Minibinder substitutions against inosine 5'-monophosphate dehydrogenase

The target is inosine 5'-monophosphate dehydrogenase from the PVC group, possibly a single domain of it.

Target sequence: MFVRDILKVKGSKVYSINPDTMLSDVVDRLVSHNCGSLVVRNEAGDMIGIVTERDILKACAAKVGLLHELSTEKYMSTRLVTGLPDETIAVVMGRMTEKRIRHLPIMENGKLAGMVSIGDIVKAQHQQLSVENHYLKNYIQS

Starting binder: MDPKLYKIFKRLQAEFDEEFLDPDFNEQDILRLIKEFVKLQKVQEKRRRLRESGEEDEEEEEELEEEEEEIMERIERMMERMEERMEERESQ

Co-folded model of the target and the binder:
């Protein structure tokens, strides 16, 4: 199973914000969009970071201040680890595990094609194993 | 910031790091808790400004106090629900 297969089911919509967006607005958007990450784009449209629920929780735990007064650019993740639609879910899960990231931007031809979460990958891996077990059961019972 | 709330955020951060691969770890519950925390911050800020301005409005101050208490009660219930989920995961 490939990353593109997840994007076909989940969709390729990725929500974005600018770096001046306040953390309170980030929370509102994450809740309203029912997602765990937002892409941060500069005025030129370049992806310069991502902000996740983990980033905001980390800020809260660190007593950084009033979330409605703190900008995204100071708390976003800027070391962007990305994936490709052609990669297998096993390879991507290994990368996400090693880098300890829960949200992976998917790039195709230099453009953002979508976003996958660790939950998406785990679900897809479980479905793949369930299919393999079904074929194994049919082989054994034949 | 309420020391109890800070303690909960630190615990959630640690649990989030420990349960990295758990698909049942609900990111939206954490975000909804943080959203209530933002509401609390705003109400506490309004109450602080009201006291510092010297323009006392007993009715407005009482309304803000009630709002703060309601938010704190919601936060407490959310934290209790999250702790129950953590205990269930540990028992499995």
């Amino acid at each position: 199973m490939f990353v593109r297969d997840i994007l076909k089911v989940k969709g390729s919509k990725v929500y974005s914000i600018n770096p001046d967006t306040m953390l309170s607005d980030v929370v509102d958007r994450l809740v309203s969009h029912n997602c765990g990450s937002l892409v941060v784009r500069n005025e030129a449209g370049d992806m310069i970071g991502i902000v996740t629920e983990r980033d905001i929780l980390k800020a809260c735990a660190a007593k950084v201040g009033l979330l409605h007064e703190l900008s995204t650019e100071k708390y976003m993740s800027t070391r962007l680890v990305t994936g490709l639609p052609d990669e297998t879910i096993a390879v991507v899960m290994g990368r996400m595990t090693e880098k300890r990231i829960r949200h992976l931007p998917i790039m195709e031809n230099g453009k953002l094609a979508g976003m996958v979460s660790i939950g998406d990958i785990v679900k897809a891996q479980h479905q793949q194993l369930s299919v393999e077990n079904h074929y194994l059961k049919n082989y054994i019972q034949s | 910031m309420d020391p109890k709330l800070y303690k909960i955020f630190k615990r959630l951060q640690a649990e989030f790091d420990e349960e990295f691969l758990d698909p049942d770890f609900n990111e939206q519950d954490i975000l909804r808790l943080i959203k209530e925390f933002v509401k609390l911050q705003k109400v506490q800020e309004k109450r602080r400004r009201l006291r510092e301005s010297g323009e006392e409005d007993e009715e407005e101050e009482e309304e803000l106090e009630e709002e703060e208490e309601e938010i704190m009660e919601r936060i407490e219930r959310m934290m209790e629900r999250m702790e129950e989920r953590m205990e269930e995961r540990e028992s499995q």

All structures and binding effects described here were predicted, not measured.

1. The first mutant combined I30Y and I34Q in binder helix 2. Both isoleucines touched target L57, and I34 also reached target V27, I56 and C60. With these substitutions, the modelled complex seemed far more loosely bound, and no reliable pose emerged. A bulky ring or a polar amide could each disturb this hydrophobic patch, but their effects were not separated.

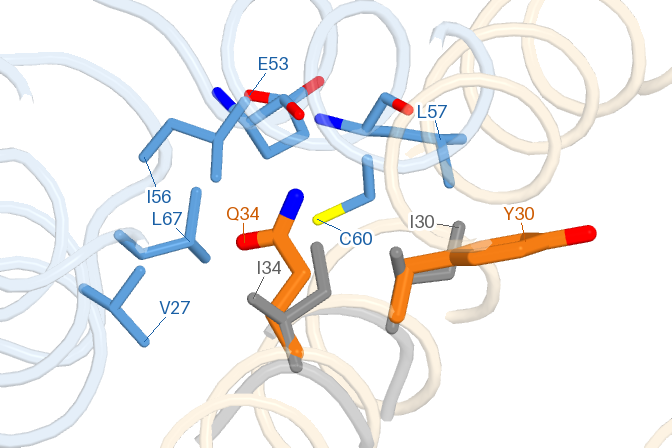
I34Q and I30Y laid onto the parent's pose near target V27, I56, L57 and C60, with old side chains gray, new ones orange and target residues blue. Dashes in these pictures mark polar contacts in a single prediction; the text follows the consensus of the predictions, so the two can differ.

2. D17E was paired with F37M. D17, in binder helix 1, formed a salt bridge with target R54 and a backbone hydrogen bond to R100; F37, in helix 2, lay against target C60 and L67. The pair was predicted to be strongly affinity-reducing, and its placement was uncertain. Charge and hydrophobicity were conserved, so side-chain length or shape may matter at one or both sites.

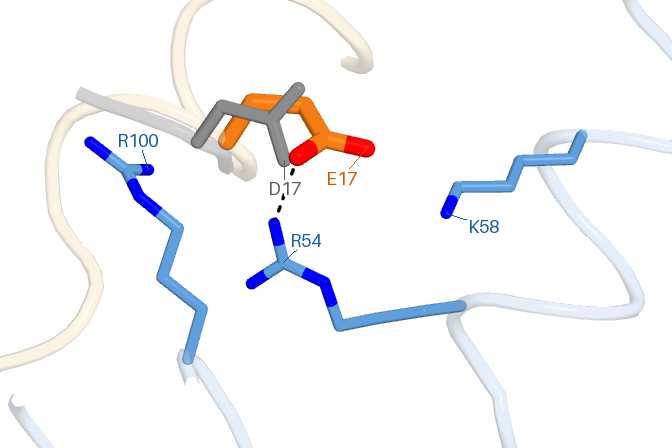
D17E with target R54, K58 and R100.

3. D17N and I34S changed the binder's partner for target R54 and its contact with target V27, I56, L57 and C60. Given these substitutions, the model expected greatly diminished binding and found no dependable pose. Asparagine lacks the charge for a salt bridge and serine offers little hydrophobic surface, so either could have been responsible.

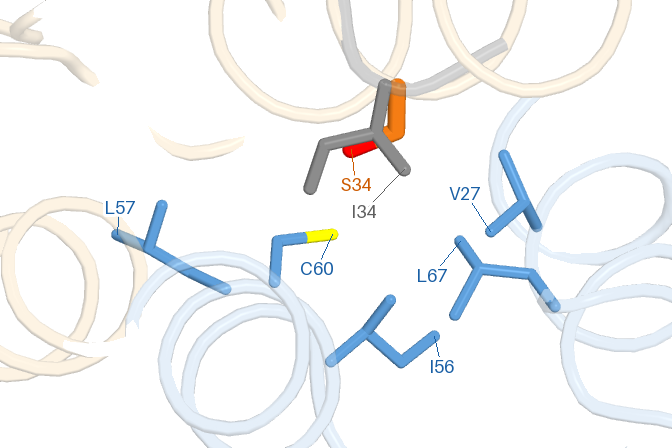
I34S laid onto the parent's pose beside target V27, I56, L57, C60 and L67.

4. L21Y and F37I came next. L21, in the binder loop between helices 1 and 2, touched target M93 and I118, while F37 touched target C60 and L67. This mutant was predicted to bind far more weakly than the parent and could not be placed reliably. Tyrosine may have crowded the loop, or branched isoleucine may have fitted the ring's space poorly.

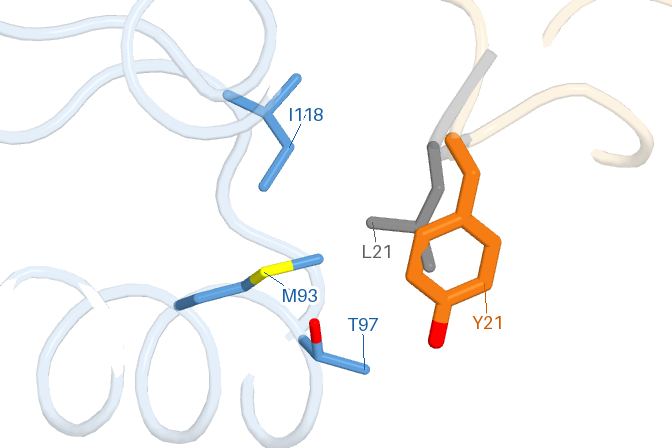
L21Y with target M93, T97 and I118.

5. E67L changed a residue in binder helix 3 that had no lasting contact with the target. The modelled complex seemed about as tightly bound, and the starting design remained the parent. The leucine made no stable contact either, which probably explains why removing the charge mattered so little.

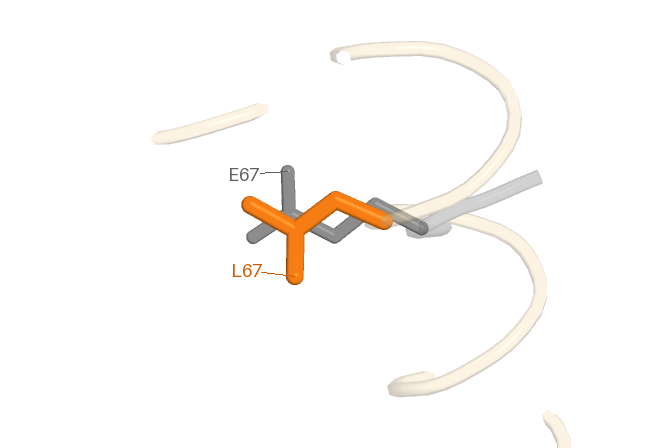
E67L, with no target residue near enough to be drawn.

6. L31G removed a side chain in binder helix 2 that rested against target L30 and E53. It was classed as strongly affinity-reducing in the prediction, with no trustworthy pose. Glycine probably left a gap at the interface, and its flexibility may also have weakened the helix.

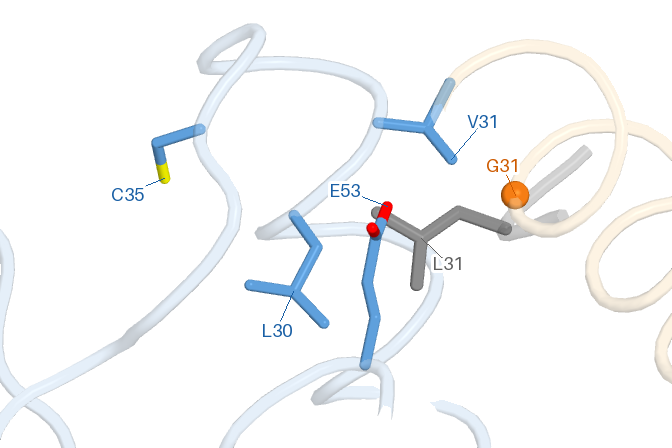
L31G with target L30, V31, C35 and E53.

7. L31W put a large aromatic ring in place of the same binder leucine, next to target L30 and E53. The model expected binding to be greatly diminished and again settled on no pose. Together with the glycine result, this suggested a snug site that needs filling but has no room for tryptophan.

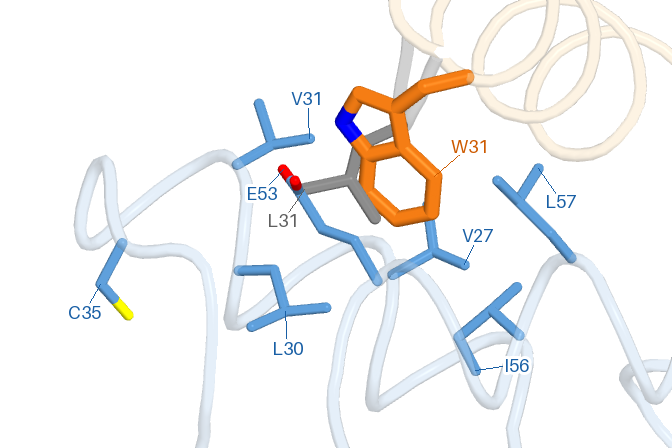
L31W with target V27, L30, V31, C35, E53, I56 and L57.

8. L21N placed a small polar residue in the binder loop, where leucine had touched target M93 and I118. This mutant was predicted to bind more strongly and became the parent. N21 only grazed target T97, R102, I118 and V122, while binder K10 gained a contact with target A61. The contacts do not clearly explain the gain, though asparagine may suit the loop's backbone shape better.

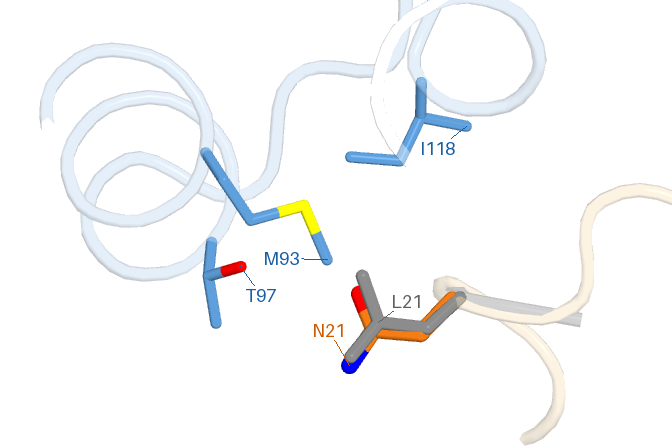
L21N with target M93, T97 and I118.

9. D17N was made alone, at the binder aspartate that paired with target R54 and hydrogen-bonded through the backbone to R100. The modelled complex seemed far more loosely bound and had no reliable pose. Because asparagine is nearly the same size as aspartate, the lost negative charge was the likely cause. This substitution could also have been enough to account for mutant 3.

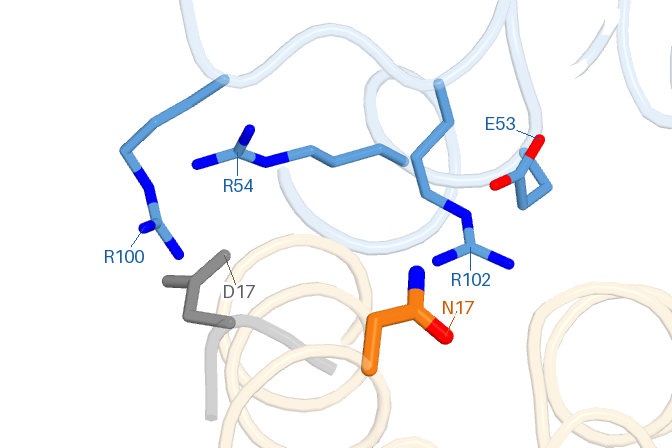
D17N laid onto the parent's pose near target E53, R54, R100 and R102.

10. Y6H was combined with E27Y. Y6, in binder helix 1, touched target K63; E27, in helix 2, formed a salt bridge with target R102 but sat close to the like-charged E53. The pair was predicted to be affinity-enhancing and was carried forward with L21N. H6 kept the K63 contact, and both touched target A61 and hydrogen-bonded to its backbone. Y27 lay against target C35, G36 and E53, without the salt bridge. The new hydrogen bond, the added packing or relief of repulsion could each have helped.

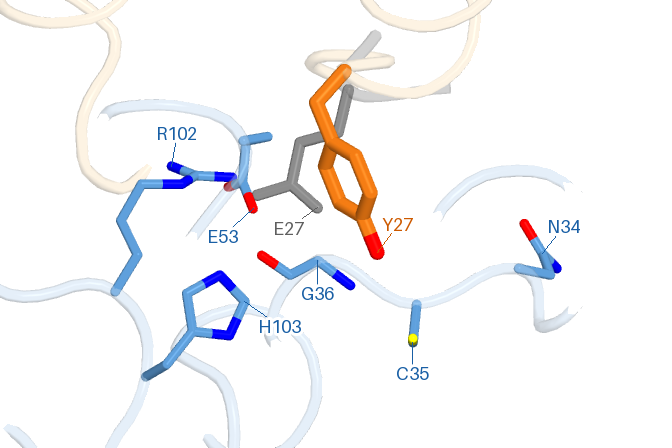
E27Y with target N34, C35, G36, E53, R102 and H103.

11. F9Y added a hydroxyl to a ring in binder helix 1 that contacted target L57, C60 and A61. Given F9Y, the model expected greatly diminished binding. Y9 kept C60 and A61 but lost L57; binder Q13 also lost target L57, and binder F37 lost target C60. The hydroxyl probably fitted poorly in this nonpolar patch and displaced the neighbouring packing.

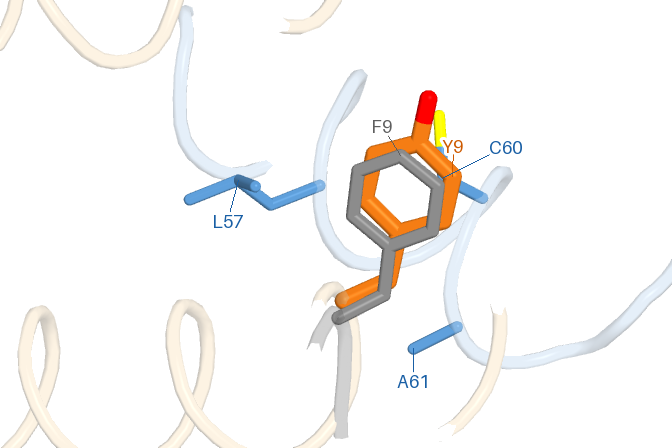
F9Y with target L57, C60 and A61.

12. P23A replaced the binder loop proline that touched target V122. This mutant was predicted to bind about as strongly as the parent, which was retained. A23 still touched V122. Binder F16 and Y27 gained hydrogen bonds to target R102, while Y27 lost target G36. The proline ring appeared unnecessary for this small contact.

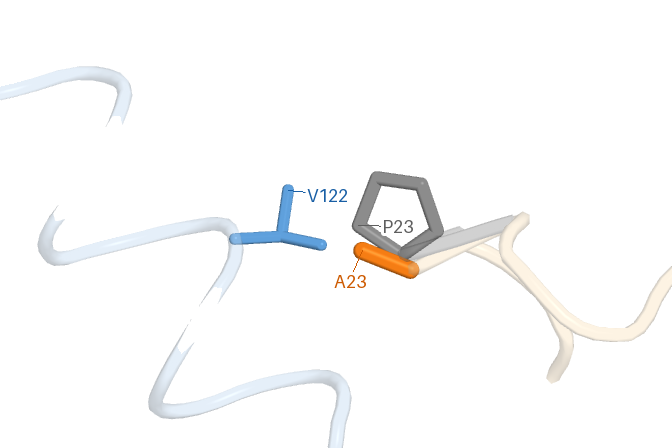
P23A with target V122.

13. F20P changed a binder loop residue that contacted target M96, T97, R100, I101, R102 and I118 and made a backbone hydrogen bond to R102. The modelled complex seemed about as tightly bound, so the parent stayed. P20 kept that bond but packed only against R100. Binder N21 gained a hydrogen bond to the backbone of target I101, and binder D22 a backbone hydrogen bond to R102. These bonds, or a stiffer loop, may have offset the lost packing.

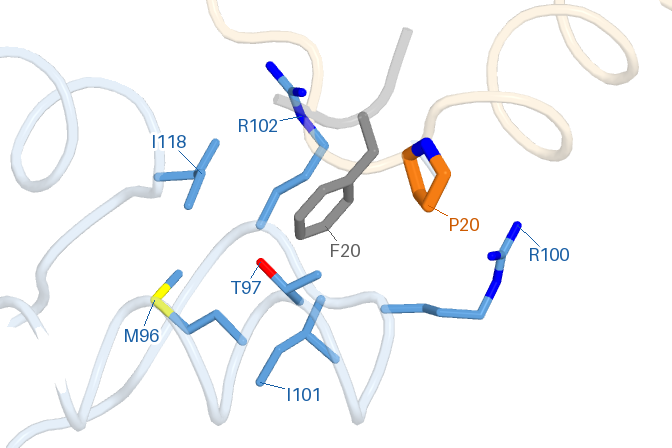
F20P with target M96, T97, R100, I101, R102 and I118.

14. F16Y added a hydroxyl to the ring in binder helix 1 that lay against target E53, R54, L57 and R102. It was predicted to be roughly affinity-neutral and was not kept. Y16 lost L57 but gained a hydrogen bond to E53 and a backbone hydrogen bond to R102. Unlike binder position 9, this site offered the hydroxyl a polar partner, which probably made it tolerable.

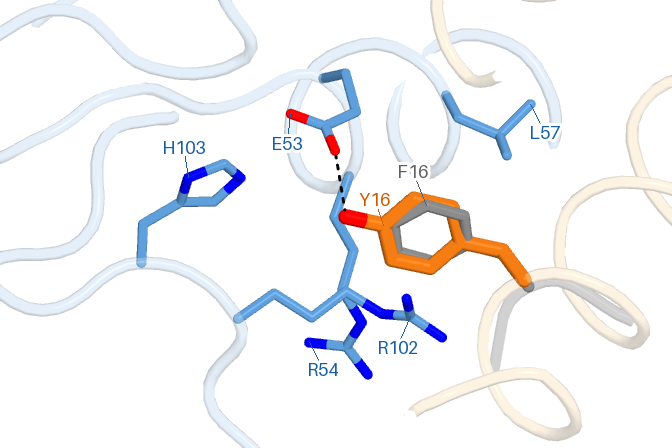
F16Y with target E53, R54, L57, R102 and H103.

15. Y27V shortened the binder side chain that touched target C35, G36 and E53. The model expected essentially unaltered binding, and tyrosine was retained. The valine touched only target E53. The ring's extra packing therefore seemed dispensable, suggesting that the gain in mutant 10 came from removing the glutamate, from Y6H, or from both.

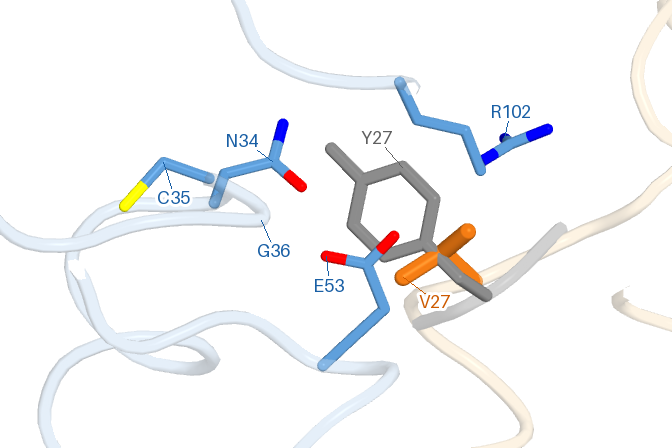
Y27V with target N34, C35, G36, E53 and R102.

16. F16Y, beside target E53, R54, L57 and R102, was paired with E45D. E45, in binder helix 2, hydrogen-bonded to target H68 and lay near the like-charged E69. This mutant was predicted to bind about as strongly as the parent and was not kept. Y16 made the same contacts as in mutant 14. D45 added a contact with target L66 but preserved both the hydrogen bond and the nearby like charge, which may be why little changed.

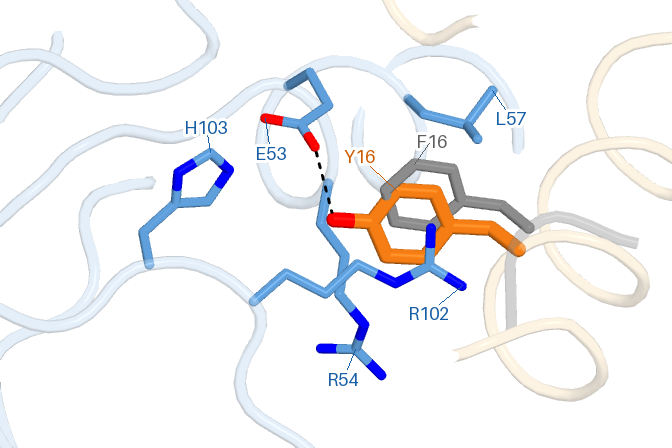
F16Y with target E53, R54, L57, R102 and H103.

17. Q13M replaced a glutamine in binder helix 1 that touched target L57 and A61. The modelled complex seemed about as tightly bound, and the parent was unchanged. M13 kept L57 and exchanged A61 for R54 and K58. This position appeared to border the hydrophobic patch, where either long side chain could serve.

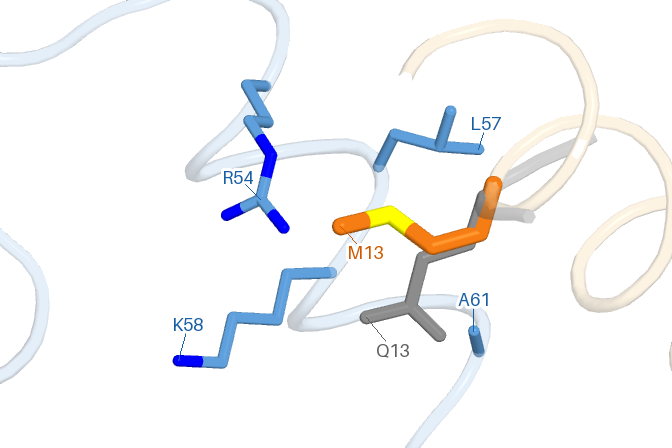
Q13M with target R54, L57, K58 and A61.

The best design was mutant 10, carrying Y6H, L21N and E27Y. It was predicted to bind more strongly than the starting design, with a confidently modelled interface.

Final binder: MDPKLHKIFKRLQAEFDEEFNDPDFNYQDILRLIKEFVKLQKVQEKRRRLRESGEEDEEEEEELEEEEEEIMERIERMMERMEERMEERESQ

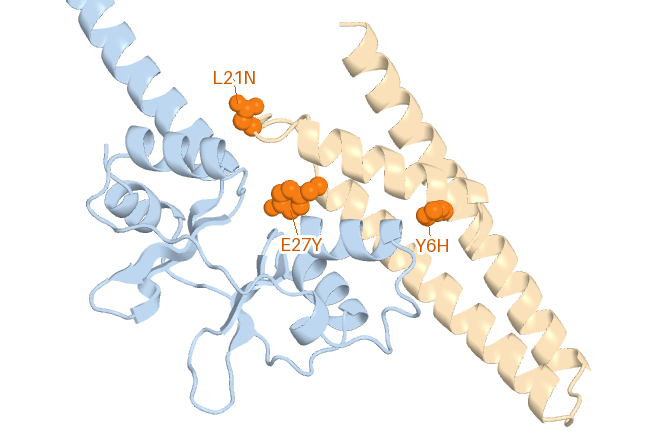
The final complex, with the target pale blue, the binder pale orange and side chains that differ from the start as orange spheres.

The predictions favor closely fitted hydrophobic side chains over the target surface formed by V27, L30, I56, L57, C60 and A61. Phenylalanine suited binder position 9 and leucine position 31. Binder I30, I34 and F37 also cover this surface and are sensible to keep, although they were changed only in double mutants. Beside this patch, the predictions favor aspartate at binder position 17 to pair with target R54.

At the edges, they favor asparagine over leucine at binder position 21, and histidine at 6 together with an uncharged residue at 27, near target E53. Binder positions 13, 16, 20, 23 and 45 tolerated the substitutions tried, with the loop's backbone hydrogen bond to target R102 persisting even with proline at 20. The changes to avoid are a hydroxyl on the ring at binder position 9, a very small or very large residue at 31, and loss of the negative charge at 17.